How does a binder grip a surface made largely of exposed backbone, small hydrophobic patches and scattered carboxylates? Polar groups give up water when buried and need well-placed partners in return. That is the problem facing a nanobody at this site on 2-amino-4-hydroxy-6-hydroxymethyldihydropteridine pyrophosphokinase from Bacteroidales.

Target sequence: MHTQDISVVLSLGSNCGDRERSVGEAMTWLSGILGDYMESEIYETLPVGHSGANYMNAVVSGSYPGSLSDLEMACKEYERSCGRDEESRREKRVPVDVDIVMADGEILRSRDYACSFFQQGYRQLTDNEKAGR

Starting nanobody: EVQLVESGGGLVQPGGSLRLSCTASGMISDIRGMGWYRQAPGNQRELAATIFSNGSTLYADSVKGRFTISRDKNTVYLQMNSLKPEDTAVYYCHLNIRVSRRRSKEYWGQGTQVTVSS

Modelled complex:
């Protein structure tokens, strides 16, 4: 009954407010949704391309027992509940981003995938898999 | 090993109600999410409802206002009101627990049939 589960890798980021708490709460939320859940540490990065506060980031992986579109909707509603709106986007304030970067081994967000803010956390997941942690 | 025992499914007329329950047994320590997914024949499995460790909930749009999830320790309940034929599905209890510093593990029930038919 798990042939419809999708393997996902998500990128989390926040550049305003209590950034570490925001990322940590999103990770806790995802740990209640994703099976075989794994997470990176939370780490700080410089903003890509524009001025602004540094980000706190993490990368998580796991399996989702529903459809990809349902997970995408849930992530977008989570972002809105945390203050994501048109104004915050114009001001380049990110209360928290929850983005699906990969699904079933396919890269959905190639720009994000290539960036160091994602690769730093993603490498931690692949290292943890090899170490069995 | 963690095991999930579901009950409460059955046959009901449209507009009726059912209450599902699911109890987790075994070494249960850090529940991160517990709830229900459903699958009708020929359809993708979809969320019905999940309750998280902090008491917050997530519902599918198709059940909002009709289904209520609640939890008492290691038991989760799904109160299903105003049932419709499209709610007909096998309902699977789903549990995520934290098992190590960076990992969680999921568990599934065997499923209980809910049939809404006149």
């Amino acid at each position: 009954m798990h042939t419809q589960d999708i393997s996902v890798v998500l990128s989390l980021g926040s550049n305003c407010g209590d950034r570490e708490r925001s990322v940590g709460e999103a990770m806790t939320w995802l740990s209640g949704i994703l099976g075989d859940y794994m997470e990176s540490e939370i780490y700080e990065t410089l903003p890509v391309g524009h001025s602004g506060a540094n980000y706190m980031n993490a990368v998580v992986s796991g399996s989702y027992p529903g459809s990809l579109s349902d997970l995408e909707m849930a992530c977008k509603e989570y972002e809105r509940s945390c203050g994501r709106d048109e104004e915050s986007r114009r001001e380049k304030r990110v209360p928290v981003d929850v983005d699906i970067v990969m699904a079933d081994g396919e890269i959905l967000r190639s720009r994000d995938y290539a960036c160091s803010f994602f690769q730093q956390g993603y490498r931690q997941l692949t290292d943890n898999e090899k170490a069995g942690r | 090993e963690v095991q999930l025992v579901e009950s409460g499914g059955g046959l009901v007329q449209p507009g009726g109600s059912l209450r599902l329950s699911c109890t987790a047994s075994g070494m249960i320590s850090d529940i991160r999410g517990m709830g229900w997914y459903r699958q009708a024949p020929g359809n993708q499995r979809e969320l019905a409802a999940t309750i998280f460790s902090n008491g917050s909930t997530l519902y599918a749009d198709s059940v909002k206002g009709r289904f209520t999830i609640s939890r008492d320790k290691n038991t989760v309940y799904l109160q299903m009101n105003s049932l419709k034929p499209e709610d007909t599905a096998v309902y699977y209890c789903h549990l995520n627990i934290r098992v190590s510093r960076r990992r969680s593990k999921e568990y599934w029930g065997q499923g209980t049939q809910v049939t809404v038919s006149s």

Numbering is sequential along each chain, not by an antibody scheme. All structures and outcomes here are computed rather than measured, and may be mistaken. Each trial is compared with the parent sequence, the best design so far.

## Trial 1: Position 96

What happens when the binder's CDR3 changes Asn96 to Gln?

Prediction: The variant ranks far worse. Asn96 hydrogen-bonds to the backbone of target Ser31, Gly32 and Leu34, where a helix ends. With Gln, the model cannot place the binder reliably. One extra methylene may push the amide out of register.

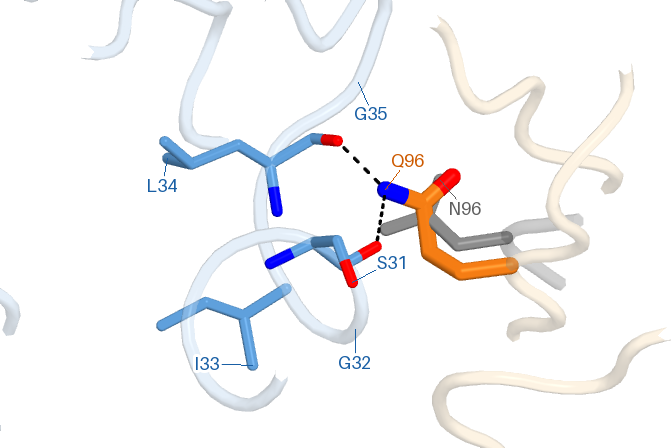
Asn96 (gray) to Gln (orange), with target Ser31 through Gly35 in blue. Dashes in these pictures mark polar contacts in a single prediction; the text follows the consensus of the predictions, so the two can differ.

## Trial 2: Positions 33 and 58

How does the binder fare with Gly33 to Glu and Leu58 to Glu?

Prediction: It is far less likely to bind, by the model. In the parent sequence, Gly33 grazes target Gly32 and Leu58 rests on target Ala74. No dependable complex emerges, perhaps because one or both carboxylates face nonpolar surface.

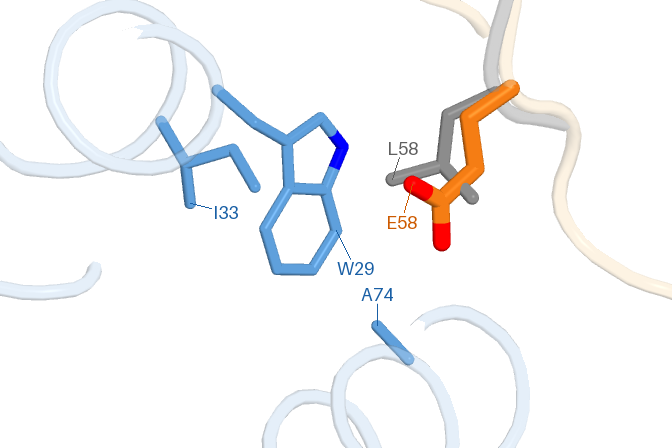
Leu58 to Glu, overlaid on the parent's pose, with target Trp29, Ile33 and Ala74.

## Trial 3: Position 103

What does Arg103 to Tyr do in CDR3?

Prediction: The substitution is predicted to be beneficial, and joins the parent sequence. Arg103 lies against target Met38 and Arg133, bonding to the backbone of target Asn128 and Arg133. Tyr keeps the Met38 contact and hydrogen-bonds to target Asp36, while binder Lys64 gains a salt bridge to target Glu77. A ring may cover the methionine better.

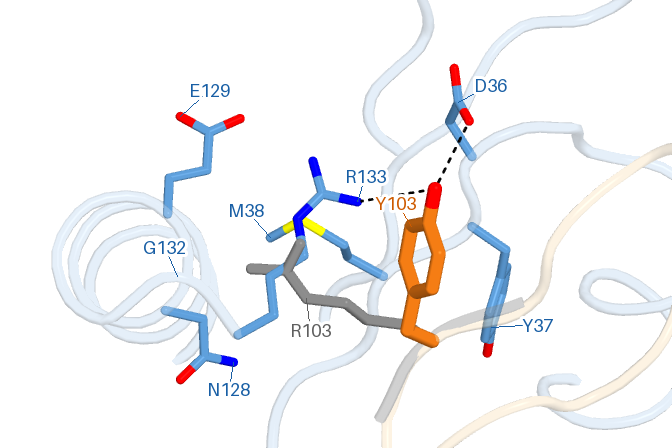
Arg103 to Tyr, with target Asp36, Met38, Asn128 and Arg133.

## Trial 4: Position 32

What follows from Arg32 to Lys in CDR1?

Prediction: The variant is predicted to bind much more weakly. Arg32 touches and hydrogen-bonds to target Ser31, whereas Lys hardly makes contact. Binder Arg98 picks up a bond to that serine, but binder Gln44 leaves target Ser67. Positive charge alone seems insufficient here.

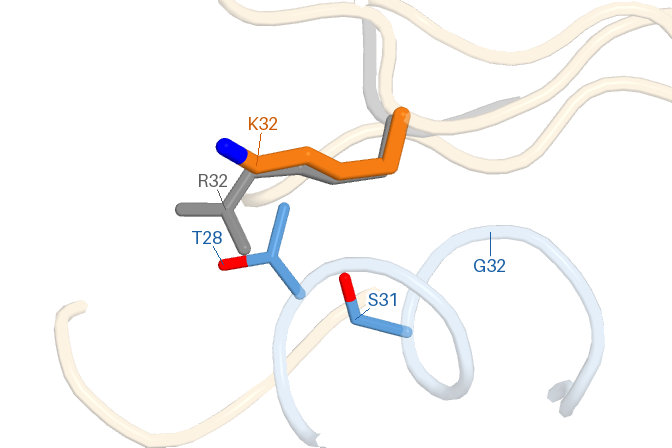
Arg32 to Lys, with target Thr28, Ser31 and Gly32.

## Trial 5: Position 102

How does CDR3 respond to Arg102 to Phe?

Prediction: This design ranks worse. Both residues pair backbone to backbone with target Glu39 and lie against target Glu39 and Glu41. Phe gives up the salt bridge to Glu41, which may matter in this parent sequence despite a new bond from binder Gln39 to target Gln4.

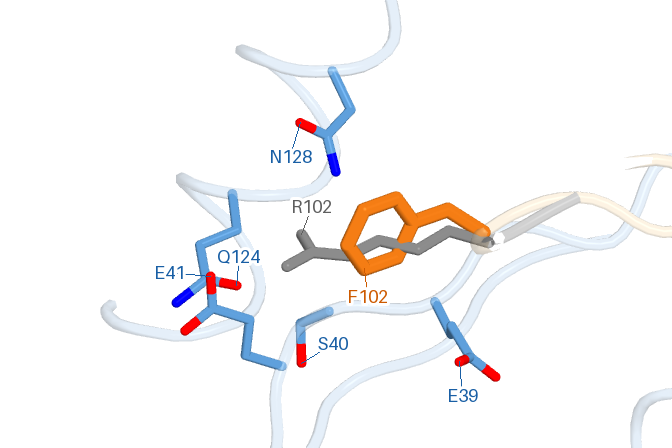
Arg102 to Phe, with target Glu39, Ser40 and Glu41.

## Trial 6: Positions 54 and 104

What comes of combining Asn54 to Asp with Ser104 to Gly?

Prediction: The pair is predicted to be strongly deleterious. The binder docks differently. Asn54 has no steady partner, but Asp54 forms a salt bridge with target Arg21, close to the like-charged target Glu25. Position 104 trades its backbone bond with target Tyr37 for one to target Glu39. This trial cannot separate the two substitutions.

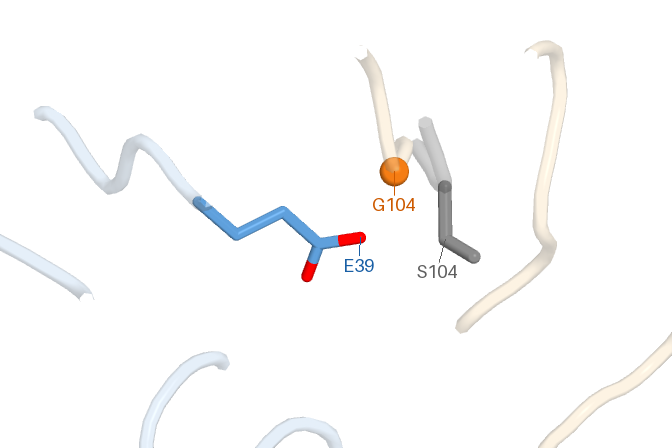
Ser104 to Gly, with the old binder overlaid on the new pose beside target Glu39.

## Trial 7: Position 101

What is the effect of Arg101 to Pro in CDR3?

Prediction: By the model, binding becomes less likely. Arg101 only brushes target Glu39 and Glu41, and Pro only Glu39, so contacts explain little. Losing a positive charge near these acids, or constraining the loop, could contribute.

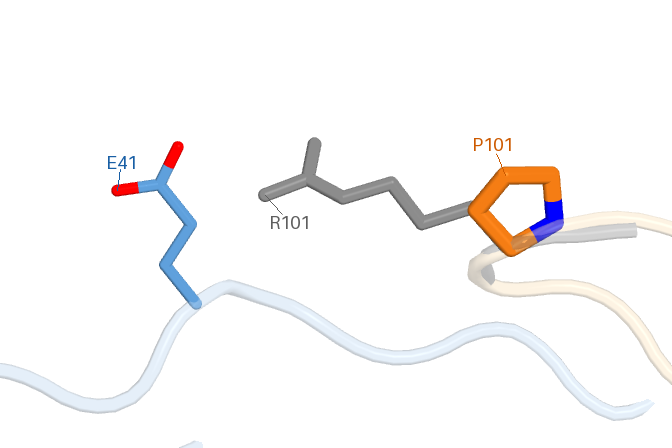
Arg101 to Pro, with target Glu41.

## Trial 8: Positions 58 and 98

Where do Leu58 to Thr and Arg98 to Asn leave the design?

Prediction: It ranks far worse. The substitutions remove the leucine that covers target Ala74 and the charge that pairs with target Glu39. The resulting placement is uncertain, and either loss could be responsible.

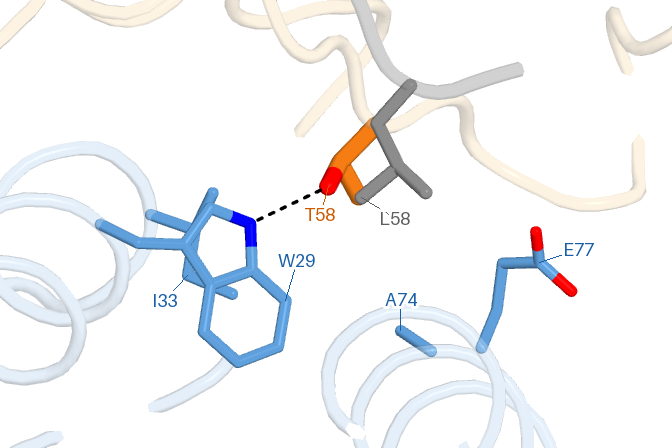
Leu58 to Thr, with target Trp29, Ile33, Ala74 and Glu77.

## Trial 9: Position 103

What if CDR3 changes Tyr103 to Gln?

Prediction: Weaker binding is predicted. Tyr103 bonds to target Asp36 and lies over target Met38, while Gln merely skims target Tyr37 and Met38. A flexible amide apparently cannot supply the ring's packing surface.

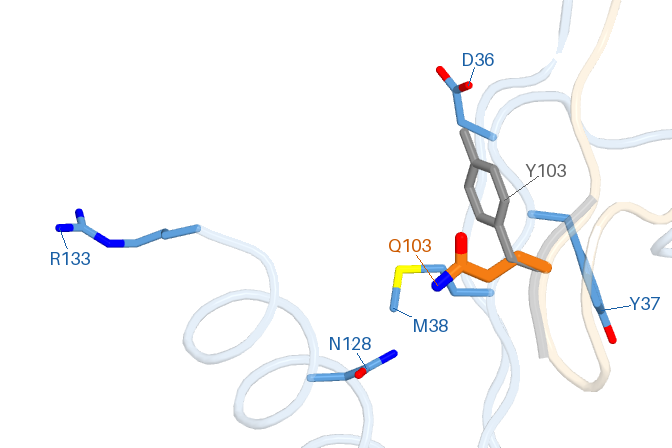
Tyr103 to Gln, with target Asp36, Tyr37 and Met38.

## Trial 10: Position 104

How does Ser104 to Gly fare alone?

Prediction: It ranks better, and enters the parent sequence. Gly keeps the backbone bond to target Tyr37, though the serine's packing there disappears, as does the bond from binder Tyr103 to target Asp36. Those losses do not explain a gain; glycine's flexibility may ease the backbone pairing. The result implicates Asp54, alone or in combination, in trial 6.

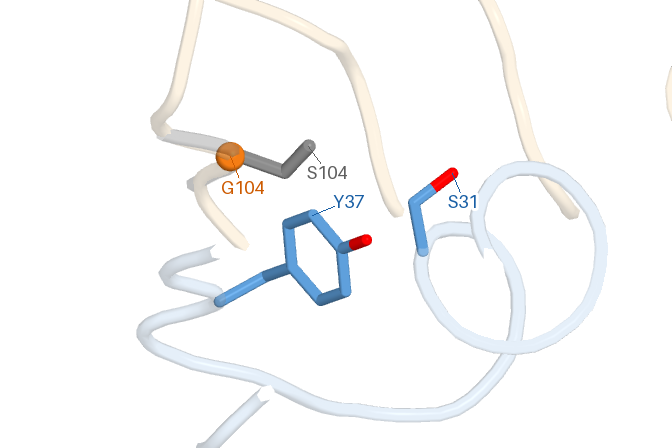
Ser104 to Gly, with target Ser31 and Tyr37.

## Trial 11: Position 58

What does Leu58 to Arg do in CDR2?

Prediction: It is predicted to be neutral, so Leu stays. Arg keeps the contact with target Ala74, adding a hydrogen bond to target Tyr64 and a salt bridge to target Asp70. However, binder Asn96 loses its bond to target Ser31. That loss and the cost of desolvating arginine may cancel the gains.

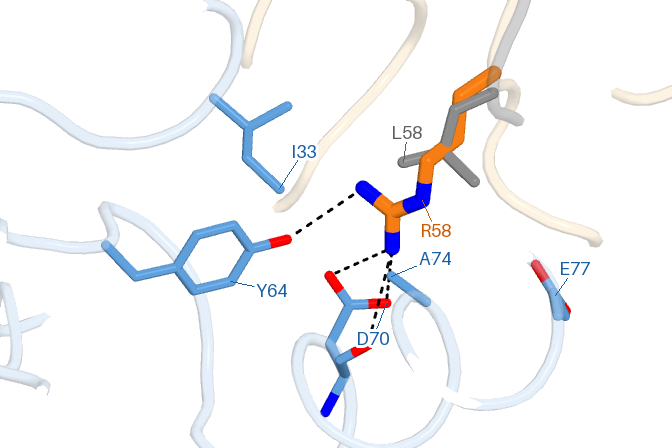
Leu58 to Arg, with target Tyr64, Asp70 and Ala74.

## Trial 12: Positions 33 and 98

What results from Gly33 to Asp with Arg98 to Met?

Prediction: The model finds binding far less likely. It offers no trustworthy arrangement of the chains. Asp may crowd target Gly32, and Met cannot reproduce the salt bridge from Arg98 to target Glu39, but neither effect is isolated.

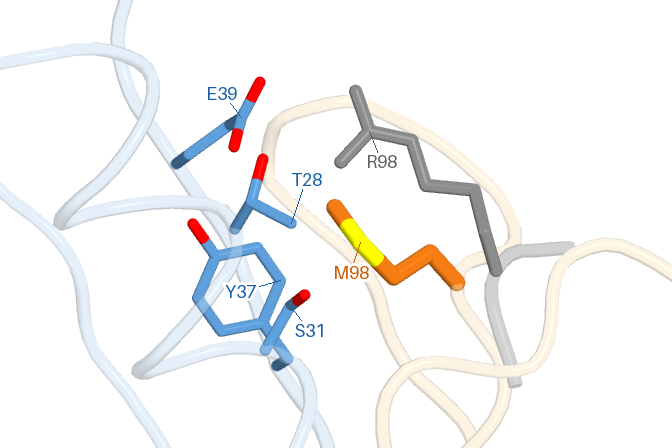
Arg98 to Met, overlaid on the parent's pose, with target Ser31, Tyr37 and Glu39.

## Trial 13: Positions 32 and 52

How do Arg32 to Asn and Phe52 to Leu compare with the parent sequence?

Prediction: Together they rank worse. Asn still touches target Ser31 but lacks the hydrogen bond. Phe52 spans target Trp29, Gly32 and Ile33, whereas Leu misses Ile33, and binder Leu58 also leaves target Ala74. Either thinner hydrophobic packing or the missing bond could explain the decline.

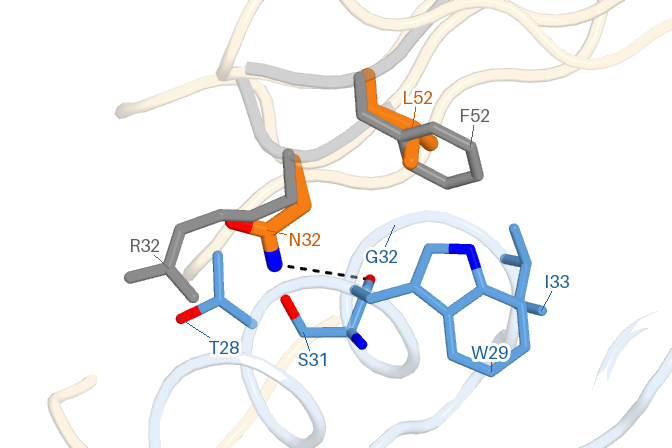
Phe52 to Leu and Arg32 to Asn, with target Trp29, Ser31, Gly32 and Ile33.

## Trial 14: Positions 50 and 100

What happens with Thr50 to Arg and Ser100 to Arg?

Prediction: A strongly deleterious effect is predicted. Thr50 sits just within reach of target Gly32, and Ser100 has no consistent contact. The variant's docking is too uncertain to interpret, though a bulky residue at 50 may not fit against the target helix.

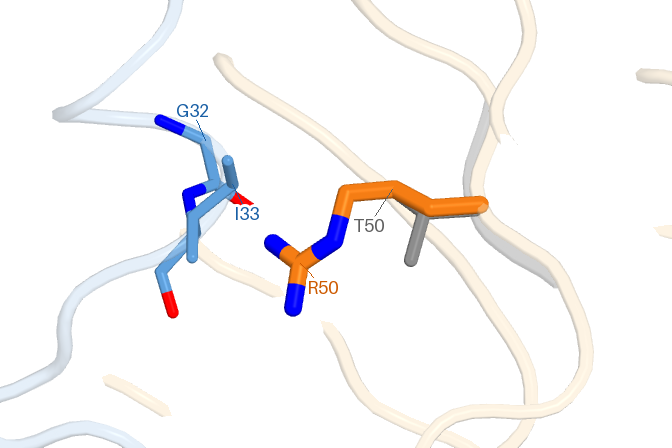
Thr50 to Arg, overlaid on the parent's pose, with target Gly32 and Ile33.

## Trial 15: Positions 32 and 102

What comes of Arg32 to Thr with Arg102 to Phe?

Prediction: The variant is predicted to bind more tightly, and both substitutions enter the parent sequence. Thr stays against target Ser31, with the hydrogen bond now going to its backbone. Phe keeps the backbone pairing with target Glu39 and trades the salt bridge to target Glu41 for packing across Glu39, Ser40 and Glu41. Binder Asn96 loses its bond to target Gly32.

Because Phe102 alone ranks worse in trial 5, it is tempting to credit Thr32. But Thr32 is never tested alone, and Gly104 has arrived since, so the gain may depend on the combination.

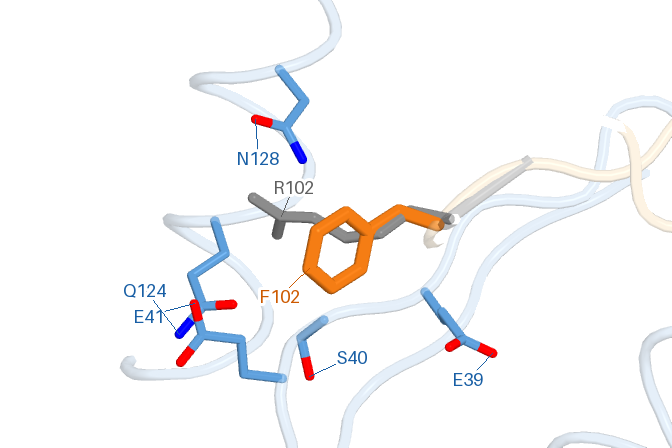
Arg102 to Phe, with target Glu39, Ser40 and Glu41.

## Trial 16: Position 101

How does CDR3 respond to Arg101 to Glu?

Prediction: The design ranks worse. Both side chains only graze target Glu39, so direct contacts offer no explanation. Taken with the proline result, this suggests a longer-range attraction between Arg101 and the target's acids.

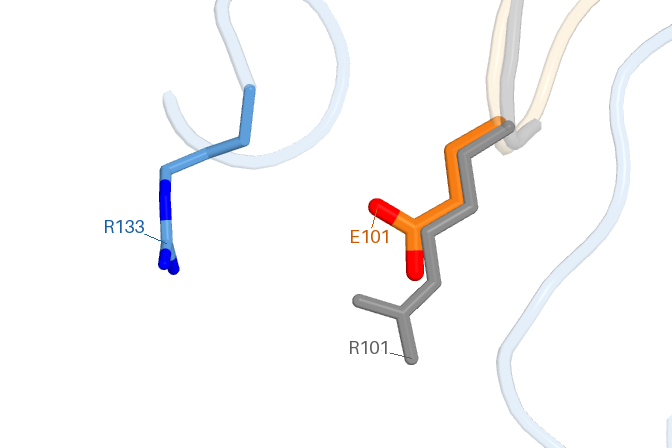
Arg101 to Glu, with target Arg133.

## Trial 17: Positions 96 and 102

What follows from Asn96 to Asp and Phe102 to His?

Prediction: The variant is much less likely to bind, by the model. No reliable binding mode appears. Asp lacks the amide hydrogens that Asn96 can donate to the backbone of target Ser31 and Leu34. His may also cover target Glu39 through Glu41 less well than Phe.

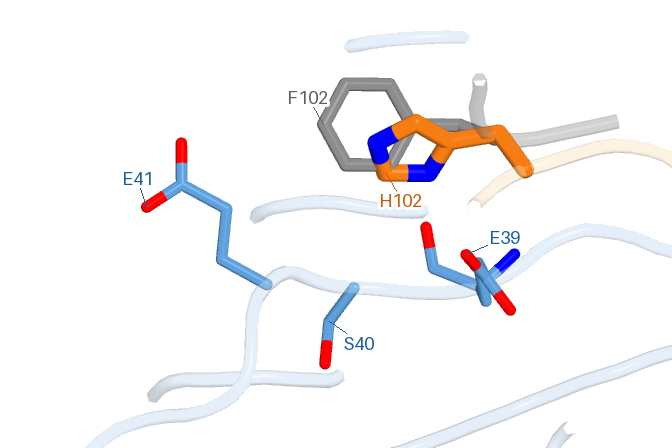
Phe102 to His, with target Glu39, Ser40 and Glu41.

## Trial 18: Positions 58 and 96

Where do Leu58 to Ile and Asn96 to Trp leave the design?

Prediction: It ranks far worse. The model cannot settle the binder's position. Trp probably overfills the space Asn96 occupies beside target Gly32, although altered branching at 58, next to target Ala74, could contribute.

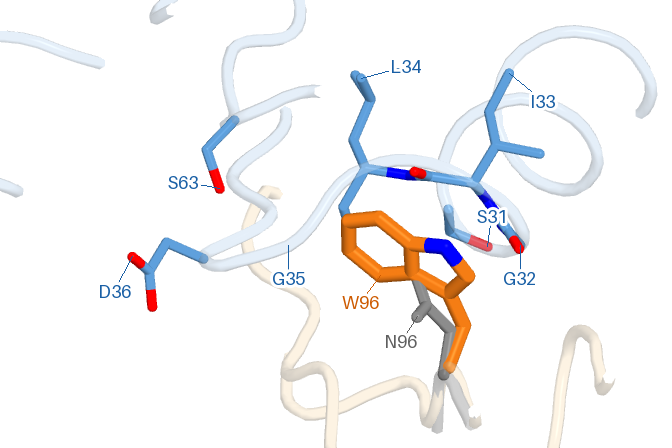
Asn96 to Trp, overlaid on the parent's pose, with target Ser31, Gly32 and Leu34.

## What this target wants

The best design comes from trial 15, and carries Arg32 to Thr, Arg102 to Phe, Arg103 to Tyr and Ser104 to Gly. It ranks far better than the start, with a confidently predicted interface.

Final nanobody: EVQLVESGGGLVQPGGSLRLSCTASGMISDITGMGWYRQAPGNQRELAATIFSNGSTLYADSVKGRFTISRDKNTVYLQMNSLKPEDTAVYYCHLNIRVSRFYGKEYWGQGTQVTVSS

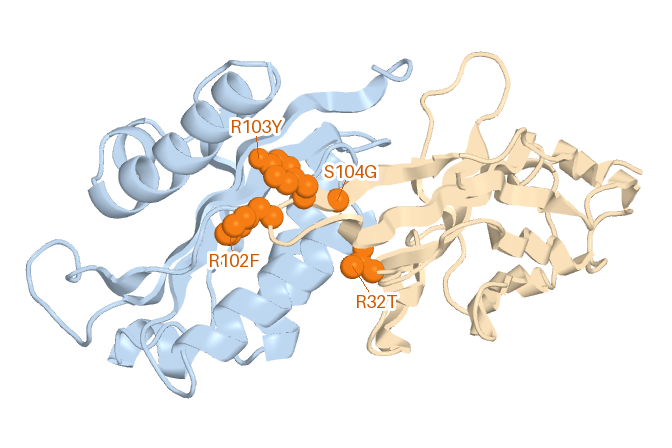
The final complex, with the target pale blue, the binder pale orange and the substituted side chains as orange spheres.

Around the target helix ending at Ile33, the predictions favor a close fit: binder Asn96 bonding to exposed backbone, aromatic Phe52 on the hydrophobic patch, and a residue at 32 that hydrogen-bonds to target Ser31. Binder position 58 accepts Leu or Arg, both of which reach target Ala74.

Along target Tyr37 to Glu41, they favor backbone pairing through binder positions 102 and 104, with Gly at 104 and Tyr103 over target Met38. Binder Phe102 is favored only in the company of Thr32 and Gly104, while Arg98 and Arg101 complement the target's acids. The binder's framework adds Tyr37, Arg45 and Trp108 around target Pro65, contacts that no trial tests.

The predictions argue against replacing binder Asn96 or Arg101, and against Lys at 32. Less certainly, since the evidence comes from paired substitutions, they disfavor acids at binder positions 33 and 54, bulk at 50, a smaller residue at 52 and the loss of Arg98.